# Stepwise mutation of a minibinder against an HTH hxlR-type domain-containing protein

The target is an HTH hxlR-type domain-containing protein from Paraburkholderia.

Target sequence: MLEQVISPDVDACRVLLDQLADKWTFTVFLALRDQPLRFNELKRRVRGITQKALTQSLRRLERNGMVSRRIVETAPPGVEYSVSEIGKSMSEPLSVLAEWAARQLPFILAAQAQFDSRPESVAHADTAHLSECDTLTARGHL

Starting binder sequence: PSREERYRRAKWDFLEIFVELMDFPDEISADEYDELIELAEEAIEEFSKFKDESARVHIEALKTLLERLKEKRAQL

Backbone model:
Amino acid sequence: MLEQVISPDVDACRVLLDQLADKWTFTVFLALRDQPLRFNELKRRVRGITQKALTQSLRRLERNGMVSRRIVETAPPGVEYSVSEIGKSMSEPLSVLAEWAARQLPFILAAQAQFDSRPESVAHADTAHLSECDTLTARGHL
Amino acid sequence: PSREERYRRAKWDFLEIFVELMDFPDEISADEYDELIELAEEAIEEFSKFKDESARVHIEALKTLLERLKEKRAQL
């Protein structure tokens, strides 16, 4: 493989943000926080999740090291999922993010309201630069 | 679960509601609004057991989100 272009810290942050942005993955992770659960127990606890979505969420969490999968010697034998040590270490970063979000919420909502109240004509106001904006958007996908 | 763990769990519940409303408001079904409303009410109750400023800030934020959730739900 080609040498790594982006630092591991940026990649780890992107993985975290992806999990927070995926409704089912985050909800499944939270359901496992207090105790290990088997697949069917998880499906019952995460109301509305399909078997396909639960499987995909568990695979994503396991691939990223957030959840561990273990074969249990019961009758019948089964598979349990639990939050890994990496998964448990997310408690502090998530708490910091929650604190930030709670404190910024009024300002975020005000910004949304200001943006949403803008007339459509102001958003496209008399700029011979619409084509420049389109050109920059097409070129600078960042 | 310890008192500290319950506090952190309530923060995660707040964050889940925050993310859902900020990024995916048009994709939330009526059943999902009902679940988020219950989650917000439970989180407010949990934070109410604490007296620190952070708990107060989260309660205020959750009450704001709860009002928005109920408004959106009523439109469905």

All structures here are computed, and every effect on binding is a prediction drawn from them rather than a measurement.

Step 1. Leu15Met/Val57Tyr/Leu65Trp is predicted to bind far worse than the starting design, which remains the current lead. In that design, binder Leu15 in helix 1 rests on target Leu97 and Ala98, while binder Val57 and Leu65 in helix 3 lie against target Ala102/Arg103 and Leu105, respectively. The variant cannot be placed reliably on the target. Longer or bulkier side chains may crowd these nonpolar contacts, but no single mutation can be blamed.

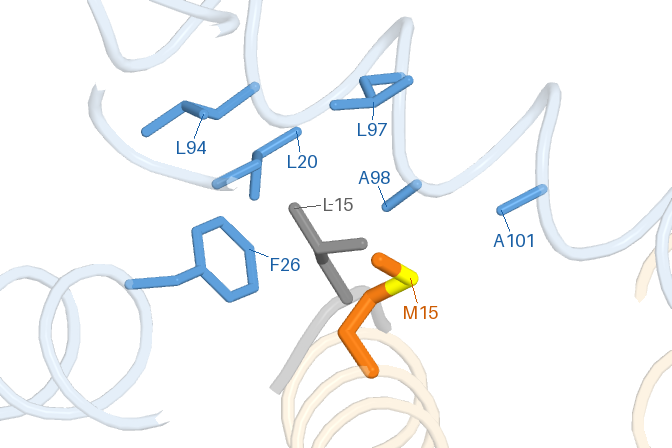
Leu15Met near target Leu94, Leu97 and Ala98, with the old side chain in gray, the new one in orange and target residues in blue. Here and below, any dashes link polar atoms that lie close in one sampled model; the discussion ignores those that don't recur across predictions.

Step 2. Met22Gln/Asp31Glu ranks about level with the current lead and is not kept. Binder position 22, in helix 1, trades nonpolar contact with target Leu109 for a hydrogen bond to target Gln112. In helix 2, the longer Glu31 reaches a salt bridge with target Arg47, where Asp31 has no stable partner. The polar gains may simply offset the lost packing.

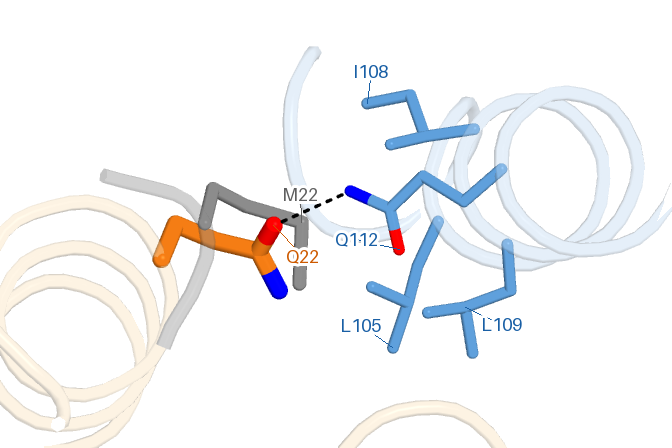
Met22Gln beside target Ile108, Leu109 and Gln112.

Step 3. Glu53Pro/Ala61Ser/Leu65Gln ranks far lower, and the current lead stays. All three positions are in binder helix 3, where Glu53 grazes target Arg103, Ala61 meets target Ala102 and Leu65 covers target Leu105. No dependable complex emerges for the variant. Serine and glutamine put polar groups against nonpolar partners, and proline can disturb a helix, so any of them could contribute.

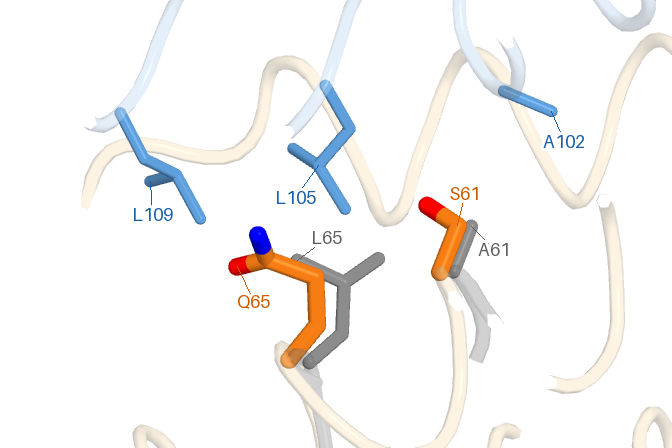
Ala61Ser/Leu65Gln, overlaid on the earlier design's pose, with target Ala102, Leu105 and Leu109.

Step 4. With Leu15Val/His58Ile, the design is predicted to bind worse, and both mutations are dropped. The shorter binder Val15 still touches target Ala98 but loses Leu97. Binder His58 lies against target Glu99 and Ala102, whereas Ile58 only brushes Ala98 and Ala102. Binder Met22 picks up target Ile108, apparently too little to make up for the looser fit at the mutated sites.

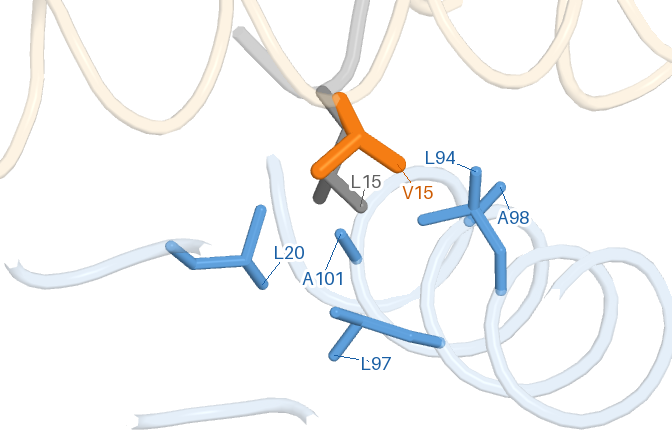
Leu15Val facing target Leu94, Leu97 and Ala98.

Step 5. Lys11Arg/Trp12Ile/Asp31Glu is predicted to bind far better and becomes the current lead. In binder helix 1, Arg11 keeps the salt bridge to target Glu99 and hydrogen-bonds to target Ser95, which lysine only leans on. Ile12 retains tryptophan's contacts with target Leu30, Ser91 and Leu94 but gives up Phe29 and Arg33. Binder Glu31 has no lasting contact here. Elsewhere, binder loop residues Phe24 and Glu27 settle onto target Asp22 and Lys23, respectively, and binder Arg68 loses its hydrogen bond to target Gln112. A smaller residue at 12 may let the binder seat more fully, although the gain belongs to the three mutations together.

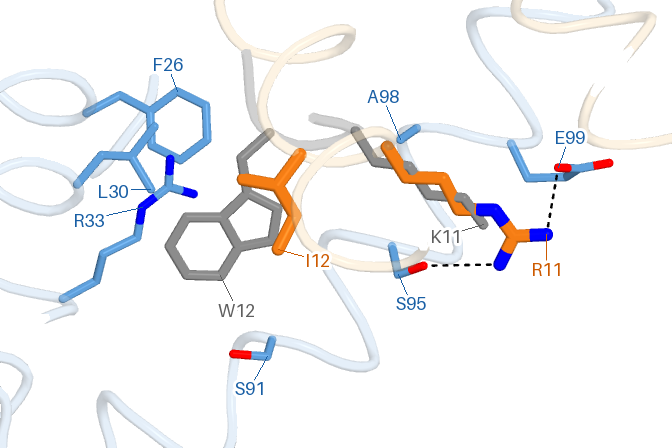
Trp12Ile/Lys11Arg with target Leu30, Arg33, Ser91, Ser95 and Glu99.

Step 6. Met22Gln/Glu35Tyr leaves the ranking essentially unchanged, so the current lead stands. Binder Gln22 again exchanges target Leu109 for a hydrogen bond to Gln112. In helix 2, Tyr35 lies against target Arg47 but cannot form the salt bridge that Glu35 makes. Binder Glu38 takes up that pairing, which may cushion the loss, and binder Arg8 gains contact with target Ser95.

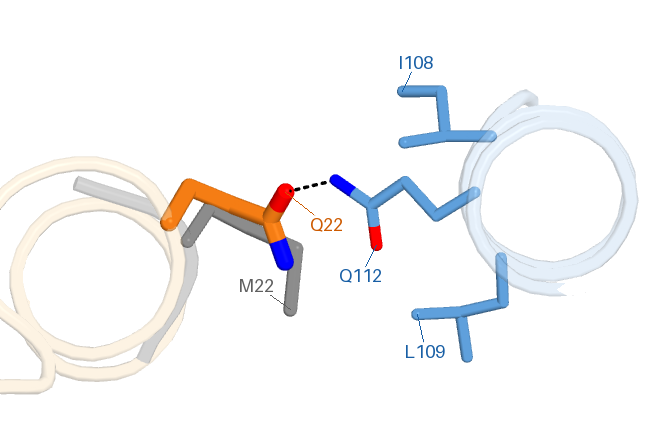
Met22Gln next to target Ile108, Leu109 and Gln112.

Step 7. Phe18Asp/Ser54Asp/Val57Thr ranks far below the current lead and is discarded. The variant has no trustworthy bound arrangement, so the explanation rests on the old contacts. Binder Phe18, in helix 1, covers target Ala101, Leu105 and Ile108, a nonpolar patch ill suited to a carboxylate. Binder Ser54 hydrogen-bonds to target Glu99, which aspartate would probably repel. Thr57 adds a hydroxyl where valine meets target Ala102 and Arg103.

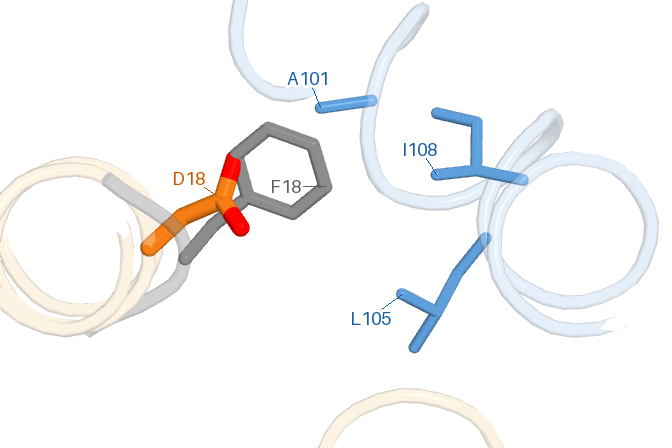
Phe18Asp, overlaid on the earlier design's pose, with target Ala101, Leu105 and Ile108.

Step 8. Ile12Phe/Glu53Gln is predicted to bind far worse and is not carried forward. Binder Phe12 adds target Arg33 to the contacts of isoleucine, while neutral Gln53 loses the salt bridge that Glu53 makes with target Arg103 in the current lead. Binder Arg11 gains target Ala98 but loses its bond to Ser95, and binder Phe24 and Glu27 leave target Asp22 and Lys23. This resembles the arrangement with Trp12, suggesting that an aromatic ring here hinders seating, though the lost charge may also matter.

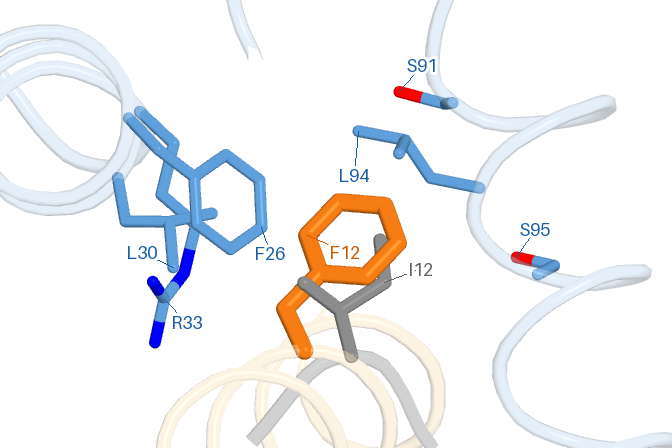
Ile12Phe among target Leu30, Arg33, Ser91 and Leu94.

Step 9. For Arg11Ile/Phe18Arg/Ile28Leu the ranking is far lower, and the current lead is retained. The model finds no convincing placement. Isoleucine cannot reproduce the polar bonds from binder Arg11 to target Ser95 and Glu99, and Arg18 brings a charge to the nonpolar patch around target Leu105. The conservative change at binder loop residue Ile28, which only skims target Lys23, seems a less likely cause.

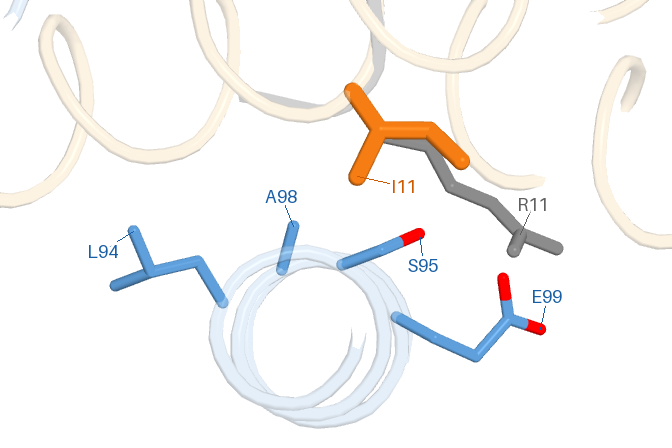
Arg11Ile, overlaid on the earlier design's pose, with target Ser95, Ala98 and Glu99.

Step 10. Ile12Asp/Glu53Tyr/His58Lys is predicted to bind far worse, leaving the current lead in place. Its position on the target is uncertain. Binder Asp12 would set a charge against target Leu30 and Leu94, and Tyr53 forfeits the salt bridge to target Arg103. Lys58 replaces the ring that rests on target Glu99 and Ala102. These effects cannot be separated.

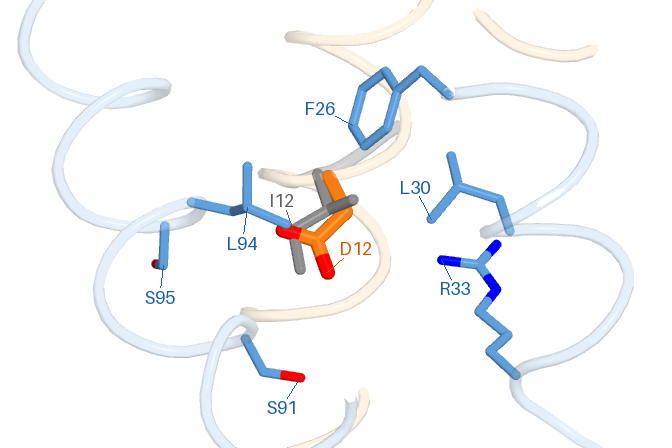
Ile12Asp, overlaid on the earlier design's pose, with target Leu30, Ser91 and Leu94.

Step 11. Glu16Arg/Glu27Leu ranks about the same as the current lead and is set aside. In binder helix 1, Arg16 keeps glutamate's contact with target Phe26 and Leu30 but not its hydrogen bond to Thr27. Binder Leu27 still touches target Lys23, without the earlier backbone hydrogen bond. Binder Arg68 regains target Gln112, while binder Arg11 loses its bond to target Ser95 and binder Glu35 leaves target Arg47. The contacts do not explain why these losses cost so little.

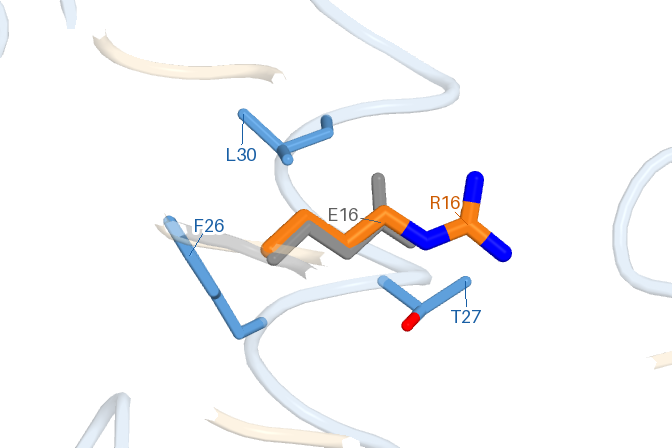
Glu16Arg beside target Phe26, Thr27 and Leu30.

Step 12. Arg9Lys/Arg11Lys/Val19Gln ranks lower, and the current lead is unchanged. In binder helix 1, Lys9 loses the salt bridge to target Asp34 while staying close to the like charge of Arg33. Lys11 holds target Glu99 but no longer bonds to Ser95. Where binder Val19 scarcely reaches target Leu20, Gln19 hydrogen-bonds to the backbone of Leu20 and Asp22 and touches Phe26. The lost bonds, or the cost of burying an amide, may outweigh these additions.

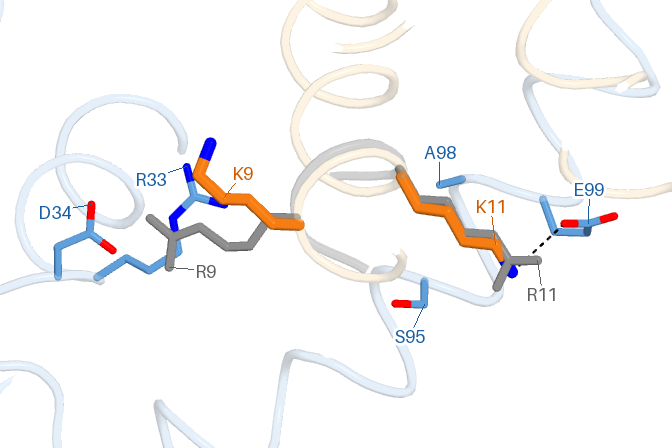
Arg11Lys/Arg9Lys with target Arg33, Asp34, Ser95 and Glu99.

Step 13. Leu15Tyr/Ile28Val is predicted to bind far worse and is not adopted. In the current lead, binder Leu15 sits among target Phe26, Leu94, Leu97 and Ala98; tyrosine swaps Phe26 for Leu20. Binder Val28 loses the marginal contact with target Lys23. Although binder Glu20 gains Lys23, binder Phe24 and Glu27 lift off the target, and binder Arg11 loses its bond to target Ser95. The larger ring plausibly props the interface open.

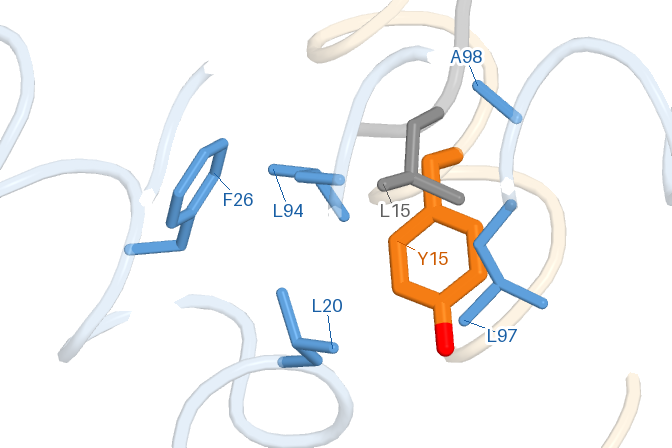
Leu15Tyr among target Leu20, Phe26, Leu94, Leu97 and Ala98.

Step 14. Glu16His/Asp23Phe ranks higher, and this variant becomes the current lead. Binder His16 preserves the contacts with target Phe26 and Leu30 and the hydrogen bond to Thr27, and now also packs against Thr27. Binder Glu20 gains packing with target Lys23. Neither aspartate nor phenylalanine at binder position 23, in helix 1, engages the target consistently. A ring that both packs and hydrogen-bonds seems suited to this partly polar site, but an indirect contribution from Phe23 remains possible.

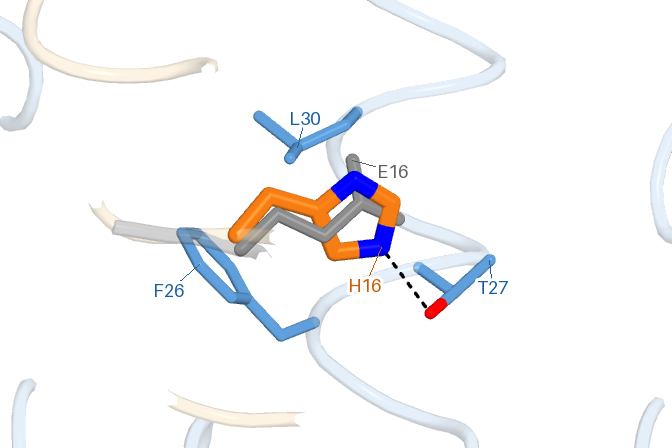
Glu16His against target Phe26, Thr27 and Leu30.

Step 15. Ile28Trp/Glu35Asp/Ser54Asn is predicted to bind worse, so the current lead is kept. Binder Trp28 reaches target Lys23 and Trp24, and Asp35 maintains the pairing with target Arg47. Asn54 hydrogen-bonds to target Arg103 instead of serine's partner, Glu99. Meanwhile, binder Glu20 and Glu32 both lose their salt bridges to target Lys23, perhaps because the bulky indole displaces them.

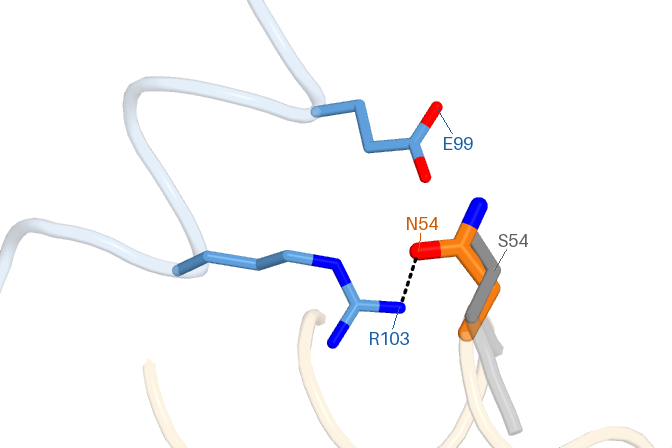
Ser54Asn near target Glu99 and Arg103.

Step 16. Arg11Lys/Glu20Gln makes no appreciable difference to the ranking and is not retained. Binder Lys11 keeps the salt bridge to target Glu99 without the bond to Ser95. In helix 1, Gln20 replaces glutamate's packing and salt bridge with target Lys23, and its bond to Thr27, with hydrogen bonds to the Lys23 side chain and backbone. Both substitutions appear tolerable, which suggests that Arg11 is not the main source of the gain in step 5.

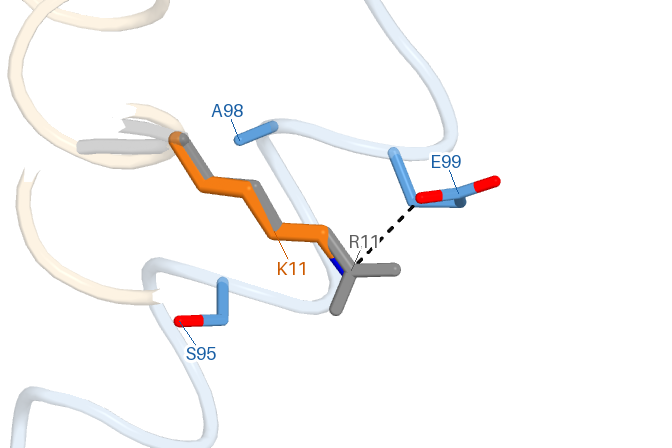
Arg11Lys with target Ser95, Ala98 and Glu99.

Step 17. Arg11Lys/Phe14Ile ranks lower than the current lead and is dropped. Binder Lys11 here engages both target Ser95 and Glu99, and binder His58 gains a hydrogen bond to Glu99. However, Ile14 in helix 1 has no sustained contact, whereas Phe14 spans target Ala98, Ala101 and Ala102. Since Lys11 is tolerated in step 16, losing the ring over these small residues is the likelier cause.

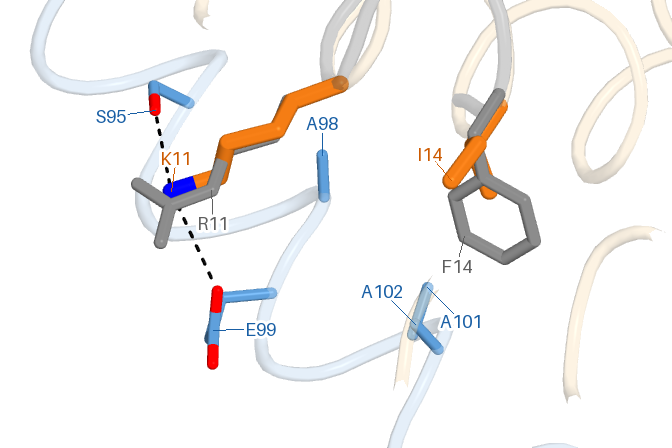
Arg11Lys/Phe14Ile with target Ser95, Ala98, Glu99, Ala101 and Ala102.

The best design overall is the lead from step 14, carrying Lys11Arg/Trp12Ile/Glu16His/Asp23Phe/Asp31Glu. It is predicted to bind far better than the starting design, and its interface is modeled with confidence.

Final binder sequence: PSREERYRRARIDFLHIFVELMFFPDEISAEEYDELIELAEEAIEEFSKFKDESARVHIEALKTLLERLKEKRAQL

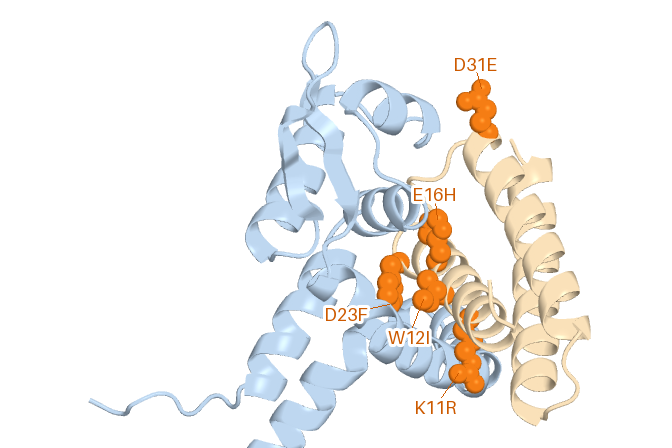
The whole final complex, with the target in pale blue, the binder in pale orange and the side chains that differ from the start as orange spheres.

The predictions favor a closely fitted nonpolar face on binder helix 1, although every position is tested alongside others. Compact Ile12 suits target Leu30 and Leu94, and Leu15 suits target Phe26, Leu94, Leu97 and Ala98. Aromatic Phe14 and Phe18 cover the target surface from Ala98 to Ile108, while His16 combines packing with a hydrogen bond to target Thr27. Binder helix 3 extends this face with Val57, His58 and Ala61 around target Ala102, and Leu65 on target Leu105.

Around that core, the models favor complementary polar groups: binder Arg9 for target Asp34, arginine or lysine at 11 and Ser54 for target Glu99, and Glu53 for target Arg103. They also favor keeping binder Glu20, Phe24, Glu27 and Glu32 around target Lys23, although glutamine appears acceptable at 20, and binder positions 22 and 35 also seem tolerant. The predictions argue against aromatic bulk at binder positions 12 and 15, smaller residues at 14 and 15, charges at 12 and 18, and polar or oversized replacements along the nonpolar face of helix 3.